# Reading a two-helix binder against a bacterial response regulator domain

## The starting design and how it sits

The target is a response regulatory domain-containing protein from Candidatus Falkowbacteria. Domains of this family commonly act as switches in bacterial signalling.

Target sequence: MKEKKKANVLLVDSDKISLMYYGEILKNYFTNIYKTENGQSAKGIISQLEDKQACFDLAIIYNKLDDMPGQEICQLVRAKNQKAKIITVTTNPFSYKIANARAEGFDNYLLKPVTVQKFLEVIRD

The binder is a minibinder of 65 residues.

Starting design: QEEDRERRIELLERLHIRFDKLLERFKRRREGSSDGDDGSEEDEEEIRRLMRRFVKIVKRLLAAQ

The two are predicted to dock like this:
Amino acid sequence: MKEKKKANVLLVDSDKISLMYYGEILKNYFTNIYKTENGQSAKGIISQLEDKQACFDLAIIYNKLDDMPGQEICQLVRAKNQKAKIITVTTNPFSYKIANARAEGFDNYLLKPVTVQKFLEVIRD
Amino acid sequence: QEEDRERRIELLERLHIRFDKLLERFKRRREGSSDGDDGSEEDEEEIRRLMRRFVKIVKRLLAAQ
């Protein structure tokens, strides 16, 4: 029996397959996984956790959200937990680098398509 | 239950990869296409096929949870 980490995980991506994919991987490691499809829904879930005096410990945020920049959700998560690990997901390997992610407030990035191995490497780091 | 999760992850990984490739092809055609590219009809049919498979997989995964 593996002990799962008691942590709140936020996933923000309009791609339902990606949300289910990441969620199934994360269920091996974390107890509370929240899937949201846009920035507005992510704000709502962040507010609900705040009402319960809780915050997110890990966030995986697609950088091309339909309704707002992913950076806005990153700032909200960071405001509630300065130690949160916040990872952005991008599709462009030629123009998006670690410096871009850090300038926007993310700790790291993942390139779509994301393999299981790469996903685990980034979230464990 | 846990044994089935590994199989679900493998299937979801393949769909994640395939769906990402189709979306990127579709975005490139919309941004760079200027004329009658018959490939867009084939891509649209492929996307519909993948969406139907996606729905079936989602229904199975929900039933397994």
């Amino acid at each position: 029996m593996k002990e799962k980490k008691k942590a709140n995980v936020l996933l923000v991506d309009s791609d339902k397959i990606s949300l289910m994919y990441y969620g199934e991987i994360l269920k091996n490691y974390f107890t509370n996984i929240y899937k949201t499809e846009n920035g507005q829904s992510a704000k709502g879930i962040i507010s609900q956790l705040e009402d319960k005096q809780a915050c997110f410990d890990l966030a995986i945020i697609y950088n091309k959200l339909d309704d707002m920049p992913g950076q806005e959700i990153c700032q909200l998560v960071r405001a509630k937990n300065q130690k949160a690990k916040i990872i952005t997901v991008t599709t462009n390997p030629f123009s998006y680098k670690i410096a871009n992610a850090r300038a926007e407030g993310f700790d790291n990035y993942l390139l779509k398509p994301v393999t299981v191995q790469k996903f685990l490497e980034v979230i464990r780091d | 239950q846990e044994e089935d999760r590994e199989r679900r992850i493998e299937l979801l990984e393949r769909l994640h990869i395939r769906f990402d490739k189709l979306l990127e092809r579709f975005k490139r055609r919309r941004e760079g296409s200027s004329d009658g590219d018959d490939g867009s009809e084939e891509d649209e049919e492929e996307i519909r096929r993948l969406m139907r498979r996606f729905v079936k997989i989602v229904k199975r995964l929900l039933a397994a949870q």

Nothing here has been tested for binding at the bench: the structures and the effects alike are computed predictions.

How does the starting design sit? Its first helix does most of the work. Arg5 and Arg8 form salt bridges with the target's Glu24, while Ile9 and Leu12 lie along the target helix that carries Met20, Tyr21, Glu24 and Ile25. Further along, Glu13, His16, Ile17 and Asp20 face the stretch from Lys112 to Val116, and Phe19 touches Asp15. The second helix adds Phe54 against the target's Ile17 and Val58 against its Met20.

## The first helix against the target's helix

What happens if Leu12, which touches the target's Met20, Tyr21 and Glu24, changes shape but stays oily, as in L12I? Predicted binding is weaker, and the best design so far is still the starting one. The model gives no dependable placement for Ile12. The two side chains match in size and oiliness, so the contacts don't explain the loss.

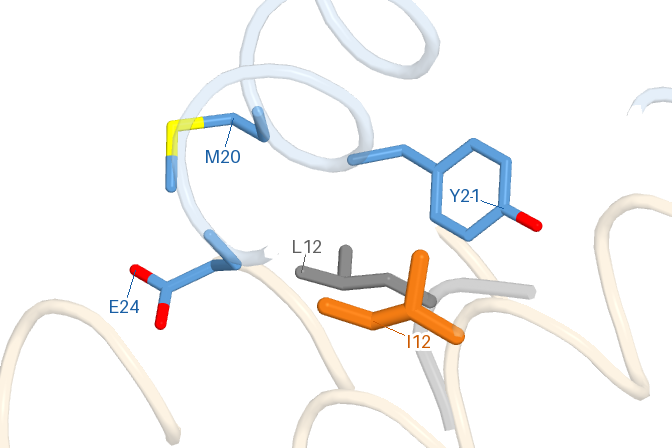
L12I in close-up, with the old side chain gray, the new one orange and the target's Met20, Tyr21 and Glu24 blue. Each close-up shows one of several predicted models, with close polar atoms joined by dashes; the description keeps to bonds found in a majority of the models.

Can larger aromatic rings do more? One variant pairs I9Y with H16W. Ile9 touches the target's Glu24 and Ile25; His16 hydrogen-bonds to Ser18 and to the backbone of Val114, and touches Tyr21, Tyr22, Lys112 and Pro113. The variant is inferior by the score and is set aside. Its pose is too uncertain to read, but tryptophan may be too bulky for the space histidine fills. The pair can't be separated.

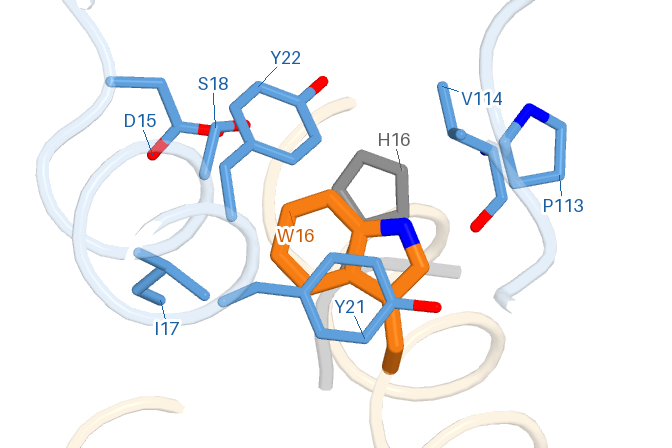
H16W in close-up, with the target's Ser18, Tyr21, Tyr22, Pro113 and Val114 among the residues drawn.

What if a ring is added on one helix and removed from the other, with L12F and F54I together? Leu12 has the contacts already described, and Phe54 rests on the target's Ile17. Predicted binding is reduced, so neither substitution is kept. No reliable new contacts emerge; one possibility is that the smaller isoleucine covers less of the target than phenylalanine does.

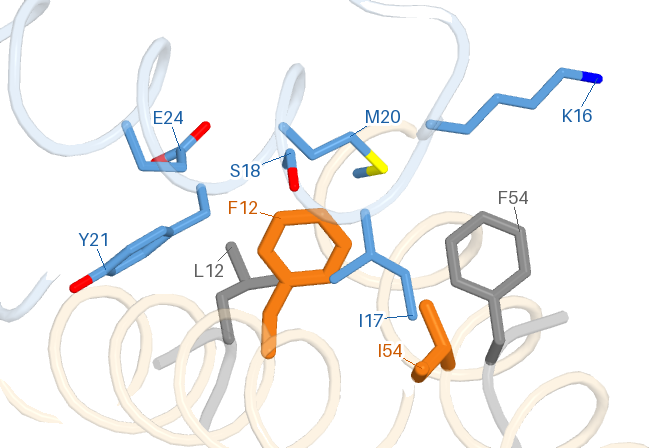
L12F and F54I laid onto the earlier design's pose, near the target's Ile17, Met20, Tyr21 and Glu24.

How much do the polar and charged residues matter? The next variant combines R5K, R8Y and H16N. Arg5 and Arg8 both pair with the target's Glu24, and His16 bridges Ser18 and the loop. The result is inferior by the score, and the starting design remains the reference. The new contacts can't be trusted, though Tyr8 lacks the positive charge that arginine offers Glu24. Which of the three changes does the harm stays open.

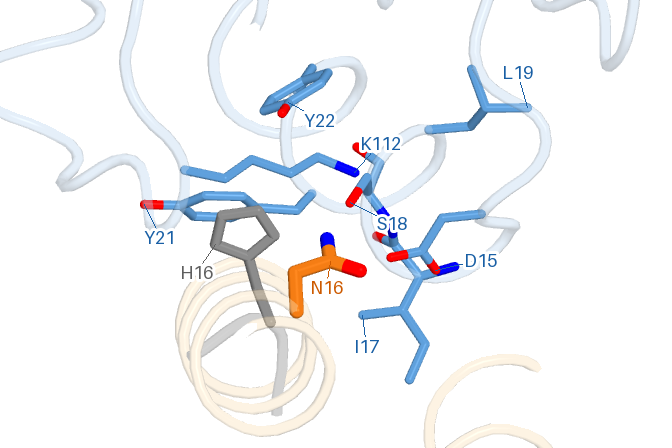
H16N laid onto the earlier design's pose, with the target's Ser18, Tyr21, Tyr22 and Lys112 among the residues drawn.

## The second helix and the proline loop

Does a residue with no steady target contact matter? Met51, on the second helix, is one, and M51Q makes it polar. Predicted binding is weaker, and methionine stays for now. With no contact before and no dependable pose after, the interface offers no explanation.

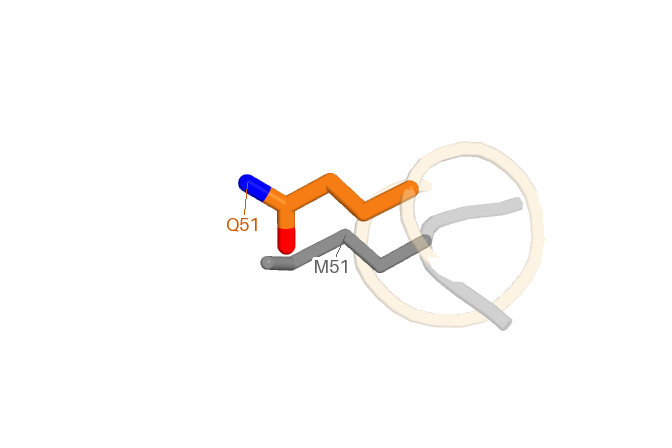
M51Q laid onto the earlier design's pose, with no target residue close enough to be drawn.

And a residue that touches just one? Ile17 of the binder meets the target's Pro113, and I17H replaces an oily side chain with a more polar one. The variant is inferior by the score and goes no further. Its new contacts are unclear, but the loss of oily surface beside proline is a plausible cause.

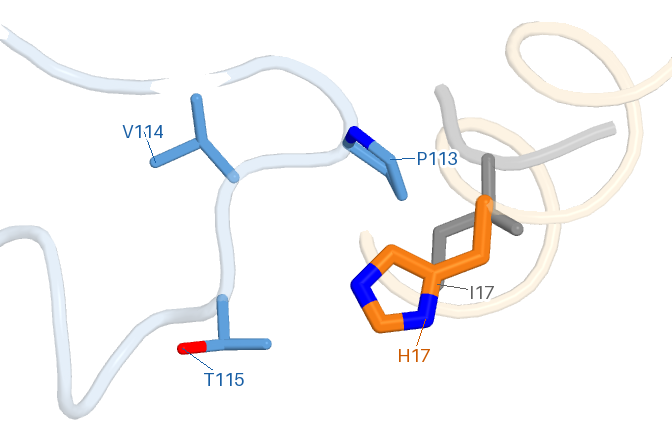
I17H in close-up, with the target's Pro113, Val114 and Thr115.

## Glu13, position 16 and their neighbours

Can the first helix take three changes at once: E2D, I9S and E13R? Glu2 has no steady contact and Ile9 touches the target's Glu24 and Ile25, while Glu13 touches Tyr21 and hydrogen-bonds to the backbone of Val116. Predicted binding is reduced, and all three are dropped. No trustworthy pose shows what replaces those contacts. Serine is smaller and less oily than isoleucine, which may contribute, but the blame can't be divided.

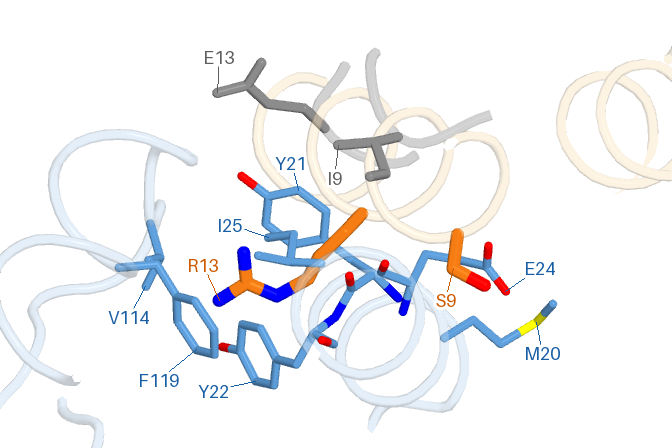
I9S and E13R laid onto the earlier design's pose, near the target's Tyr21, Glu24 and Ile25.

What does Glu13 contribute by itself? E13A trims it to a small side chain, giving up the contact with Tyr21 and the bond to Val116's backbone. Predicted binding is weaker, this time with a single substitution to account for it, so Glu13 stays. The pose is unsettled, yet alanine's side chain can't hydrogen-bond, which probably matters.

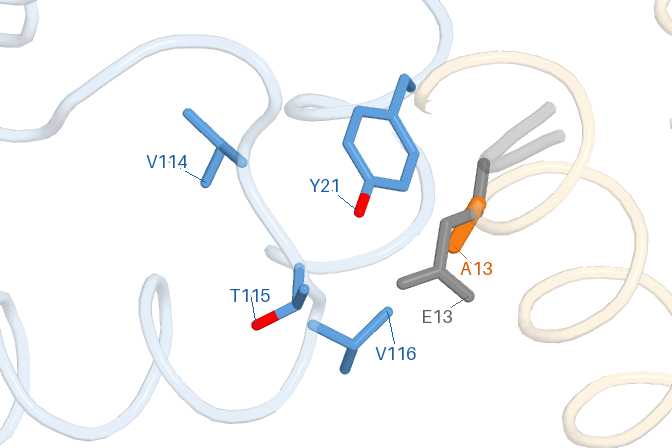
E13A in close-up, with the target's Tyr21, Val114, Thr115 and Val116.

Tryptophan and asparagine have both been tried at position 16, so what about tyrosine? H16Y replaces the histidine that bonds to Ser18 and Val114's backbone. Predicted binding is stronger, and H16Y is carried forward. Tyr16 touches the target's Ile17, Ser18, Tyr21 and Pro113, and hydrogen-bonds to Ser18 and Tyr22. Elsewhere, Arg5 gains a bond to Glu24's backbone and Glu13 reaches Thr115 and Val116, while Arg8 loses its salt bridge, Ile9 leaves Ile25 and Leu12 leaves Met20. Tyrosine likely suits this mixed surface because it is both aromatic and polar.

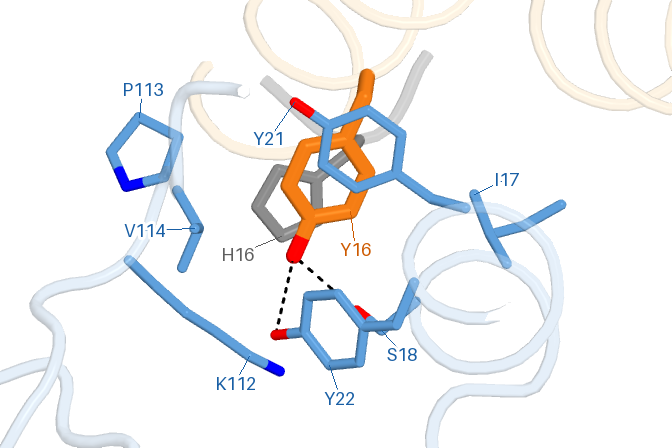
H16Y in close-up, with the target's Ile17, Ser18, Tyr21, Tyr22 and Pro113 among the residues drawn.

With Tyr16 in place, is there room for more bulk? L12W comes with E24Y, a change to the binder's own Glu24. Leu12 now touches the target's Glu24, and the binder's Glu24 has no steady contact. Predicted binding is much weaker, and the Tyr16 design stands. No clear pose emerges; tryptophan may simply be too large at position 12, though E24Y could share the blame.

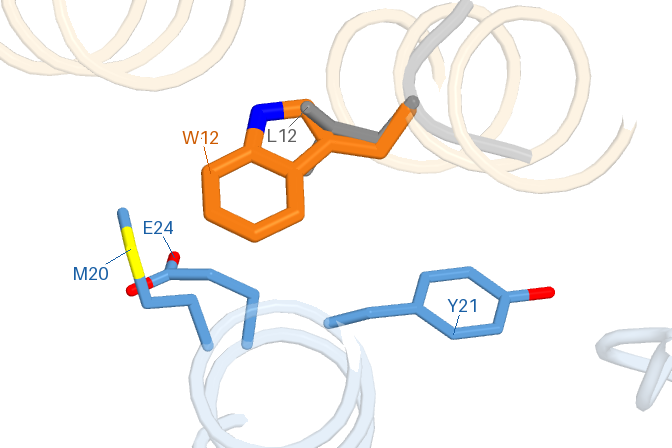
L12W in close-up, with the target's Met20, Tyr21 and Glu24.

Does Glu13 tolerate a reversed charge in this new setting? E13R returns, now with E2P. Glu13 touches Tyr21, Thr115 and Val116 and keeps its bond to Val116's backbone; Glu2 touches nothing steadily. The variant is far inferior by the score and is discarded. The model can't place Arg13 with confidence, and the swap from negative to positive may be at fault, but proline can also disturb a helix.

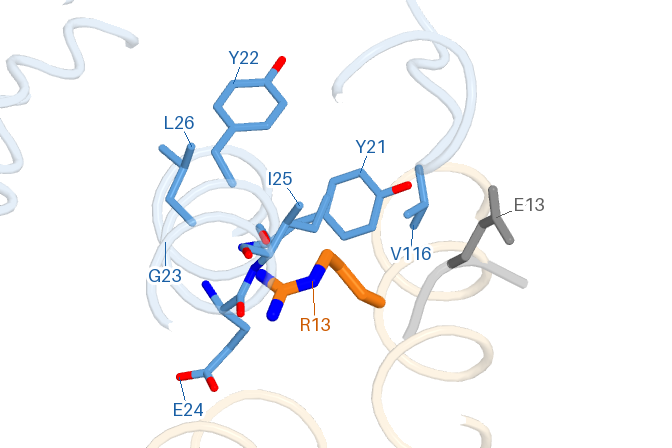
E13R laid onto the earlier design's pose, with the target's Tyr21, Glu24, Ile25 and Val116 among the residues drawn.

Would lysine be a gentler replacement? E13K is paired with F19M, which alters a phenylalanine now touching the target's Ile17. Predicted binding is greatly reduced, and neither change is kept. Again the pose is unreliable. Lysine also reverses the charge of Glu13, a likely problem, although F19M prevents a clean verdict.

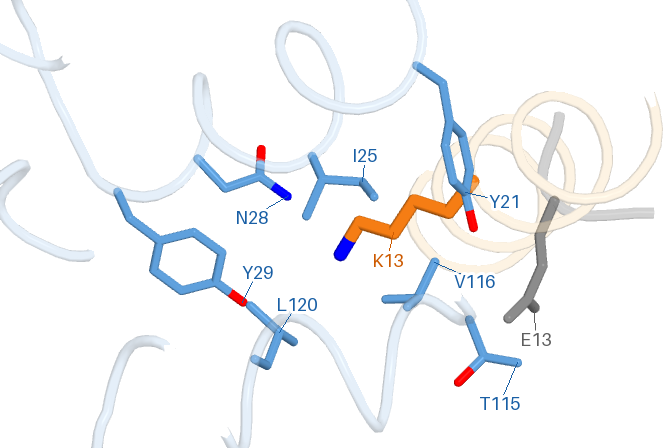
E13K laid onto the earlier design's pose, with the target's Tyr21, Thr115 and Val116 among the residues drawn.

## The loop edge and the charged rim

What if an acidic residue facing the loop becomes aromatic? D20Y changes a side chain that touches the target's Pro113, and L62K changes one on the second helix that only grazes Glu24 and Lys27. Predicted binding is improved, and both substitutions are carried forward. Tyr20 still touches Pro113, where its larger ring may cover more surface. Lys62 sits near the target's Lys35, a like charge that offers no obvious benefit, so the gain can't be assigned.

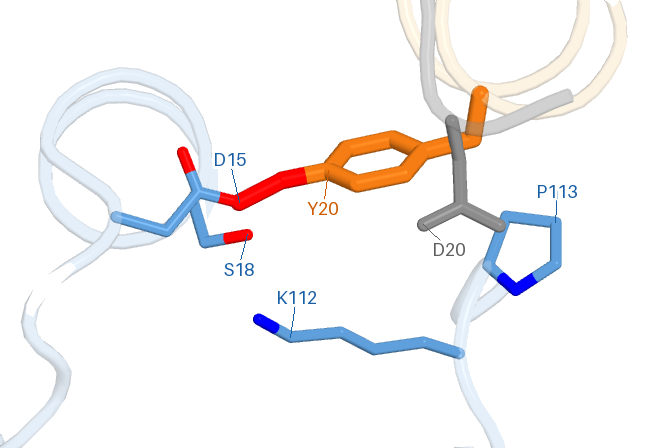
D20Y in close-up, with the target's Asp15, Ser18, Lys112 and Pro113.

Can the polar anchors be replaced together? R5L, E13A and Y16R do so. Arg5 holds the target's Glu24 by a salt bridge and a backbone bond and also bonds to Asn28; Glu13 holds Val116's backbone; Tyr16 bonds to Ser18 and touches its neighbours. Predicted binding is far weaker, and all three originals stay. There is no firm pose to inspect, but leucine and alanine can't make the polar contacts they replace, which fits the loss.

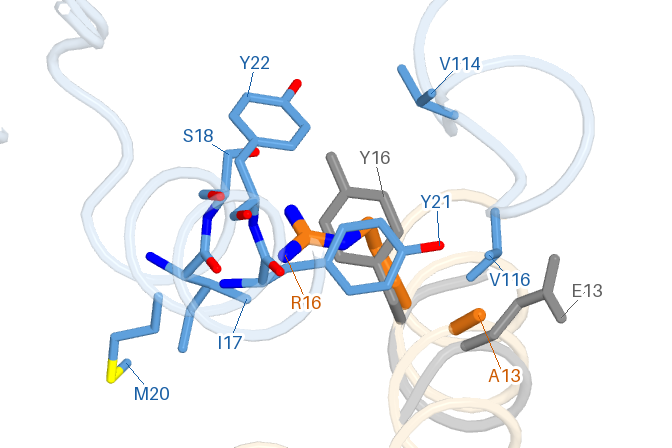
Y16R and E13A laid onto the earlier design's pose, with the target's Ser18, Tyr21, Tyr22 and Val116 among the residues drawn.

Is Arg5's positive charge essential, and does position 20 need a ring? R5E and Y20M test both at once, against Arg5's contacts with Glu24 and Asn28 and Tyr20's with Pro113. Predicted binding is essentially unchanged, so the substitutions are not adopted. Glu5 keeps only the bond to Asn28, as expected when like charges face each other, while Met20 touches Lys112 and Pro113. A loss at one position may be offset at the other, or neither may matter much.

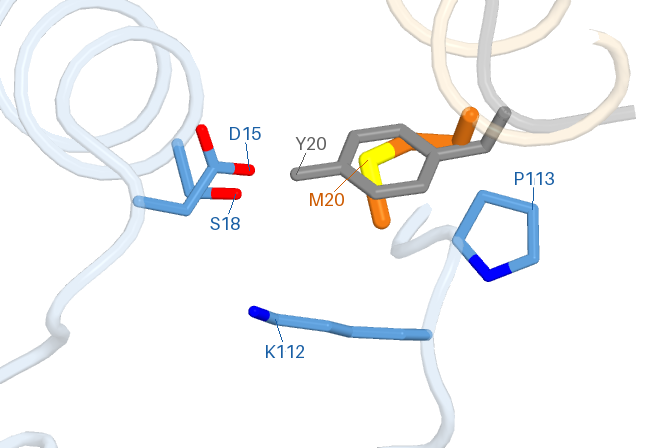
Y20M in close-up, with the target's Asp15, Ser18, Lys112 and Pro113.

## Across both helices to Ile17

Can both helices be adjusted around the target's Ile17? This variant joins F19K, M51Q and V55I. Phe19 touches Ile17, Met51 just grazes it, and Val55 grazes Met20. Predicted binding is stronger, and all three are carried forward, including the M51Q that did poorly alone in the starting design. Lys19 forms a salt bridge with Asp15, Gln51 rests on Ile17, and Ile55 touches Ile17 and Met20, though Ile9 leaves Glu24. The opposite charges of Lys19 and Asp15 probably help, but the three effects can't be separated.

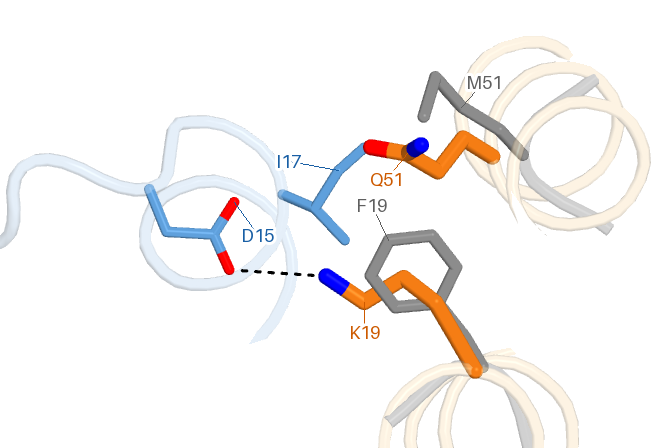
F19K and M51Q in close-up, with the target's Asp15 and Ile17.

Could a larger ring at 54 make up for a smaller side chain at 58? F54W and V58A change a phenylalanine that touches the target's Ile17, Met20 and Tyr21, and a valine that touches Glu24. The variant is far inferior by the score and is not kept. Trp54 retains all three contacts, Ala58 shifts to Met20, and Ile55 loses Met20. These modest shifts don't fully explain so large a drop.

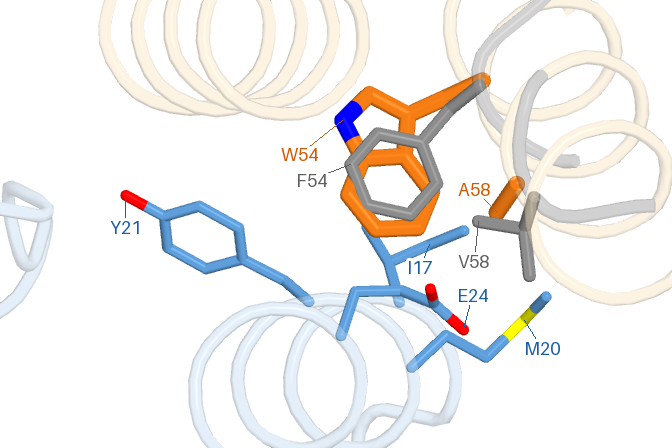
F54W and V58A in close-up, with the target's Ile17, Met20, Tyr21 and Glu24.

The best design overall is therefore the one with Lys19, Gln51 and Ile55, which also carries Tyr16, Tyr20 and Lys62. Its predicted binding is far stronger than the starting design's.

Final design: QEEDRERRIELLERLYIRKYKLLERFKRRREGSSDGDDGSEEDEEEIRRLQRRFIKIVKRLKAAQ

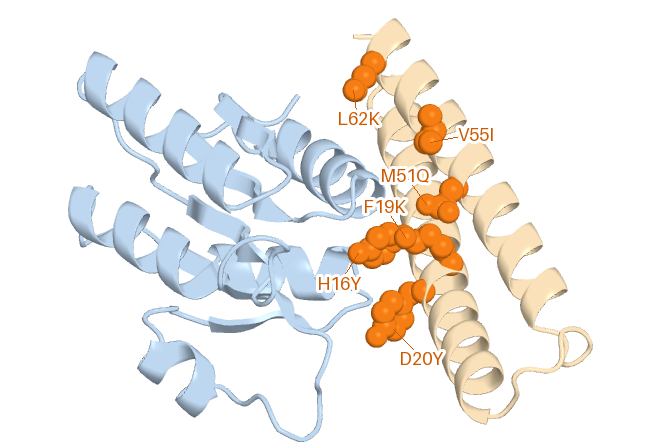
The whole final complex, with the target pale blue, the binder pale orange and the side chains that differ from the start shown as orange spheres.

## What this target wants from a binder

The predictions favor a first helix that carries most of the interface. Position 16 faces a mixed patch of Ile17, Ser18, Tyr21 and Pro113, and tyrosine, both aromatic and polar, is the only replacement there that comes out ahead. Position 13 favors glutamate, which reaches Val116's backbone: alanine alone weakens predicted binding, and every variant with arginine or lysine there also loses, though always in company.

At position 12, leucine is the safe choice. Isoleucine loses by itself, and the larger rings lose in combinations. Oily isoleucine at 17 suits Pro113 better than histidine does. Near the same loop, position 20 appears to accept tyrosine or methionine, and lysine at 19 can pair with Asp15, but those results come from combined changes.

On the second helix, keep phenylalanine at 54 and valine at 58, since the variants that alter them lose, and consider isoleucine at 55 to cover Ile17 and Met20. Arginine at 5 makes sensible contacts with Glu24, yet the predictions don't show that its charge is required.

What should be avoided? Chiefly, reversing the charge at 13, forcing extra bulk in at 12, and assuming that a substitution will behave the same way in every background. M51Q loses alone, then appears in a group that wins.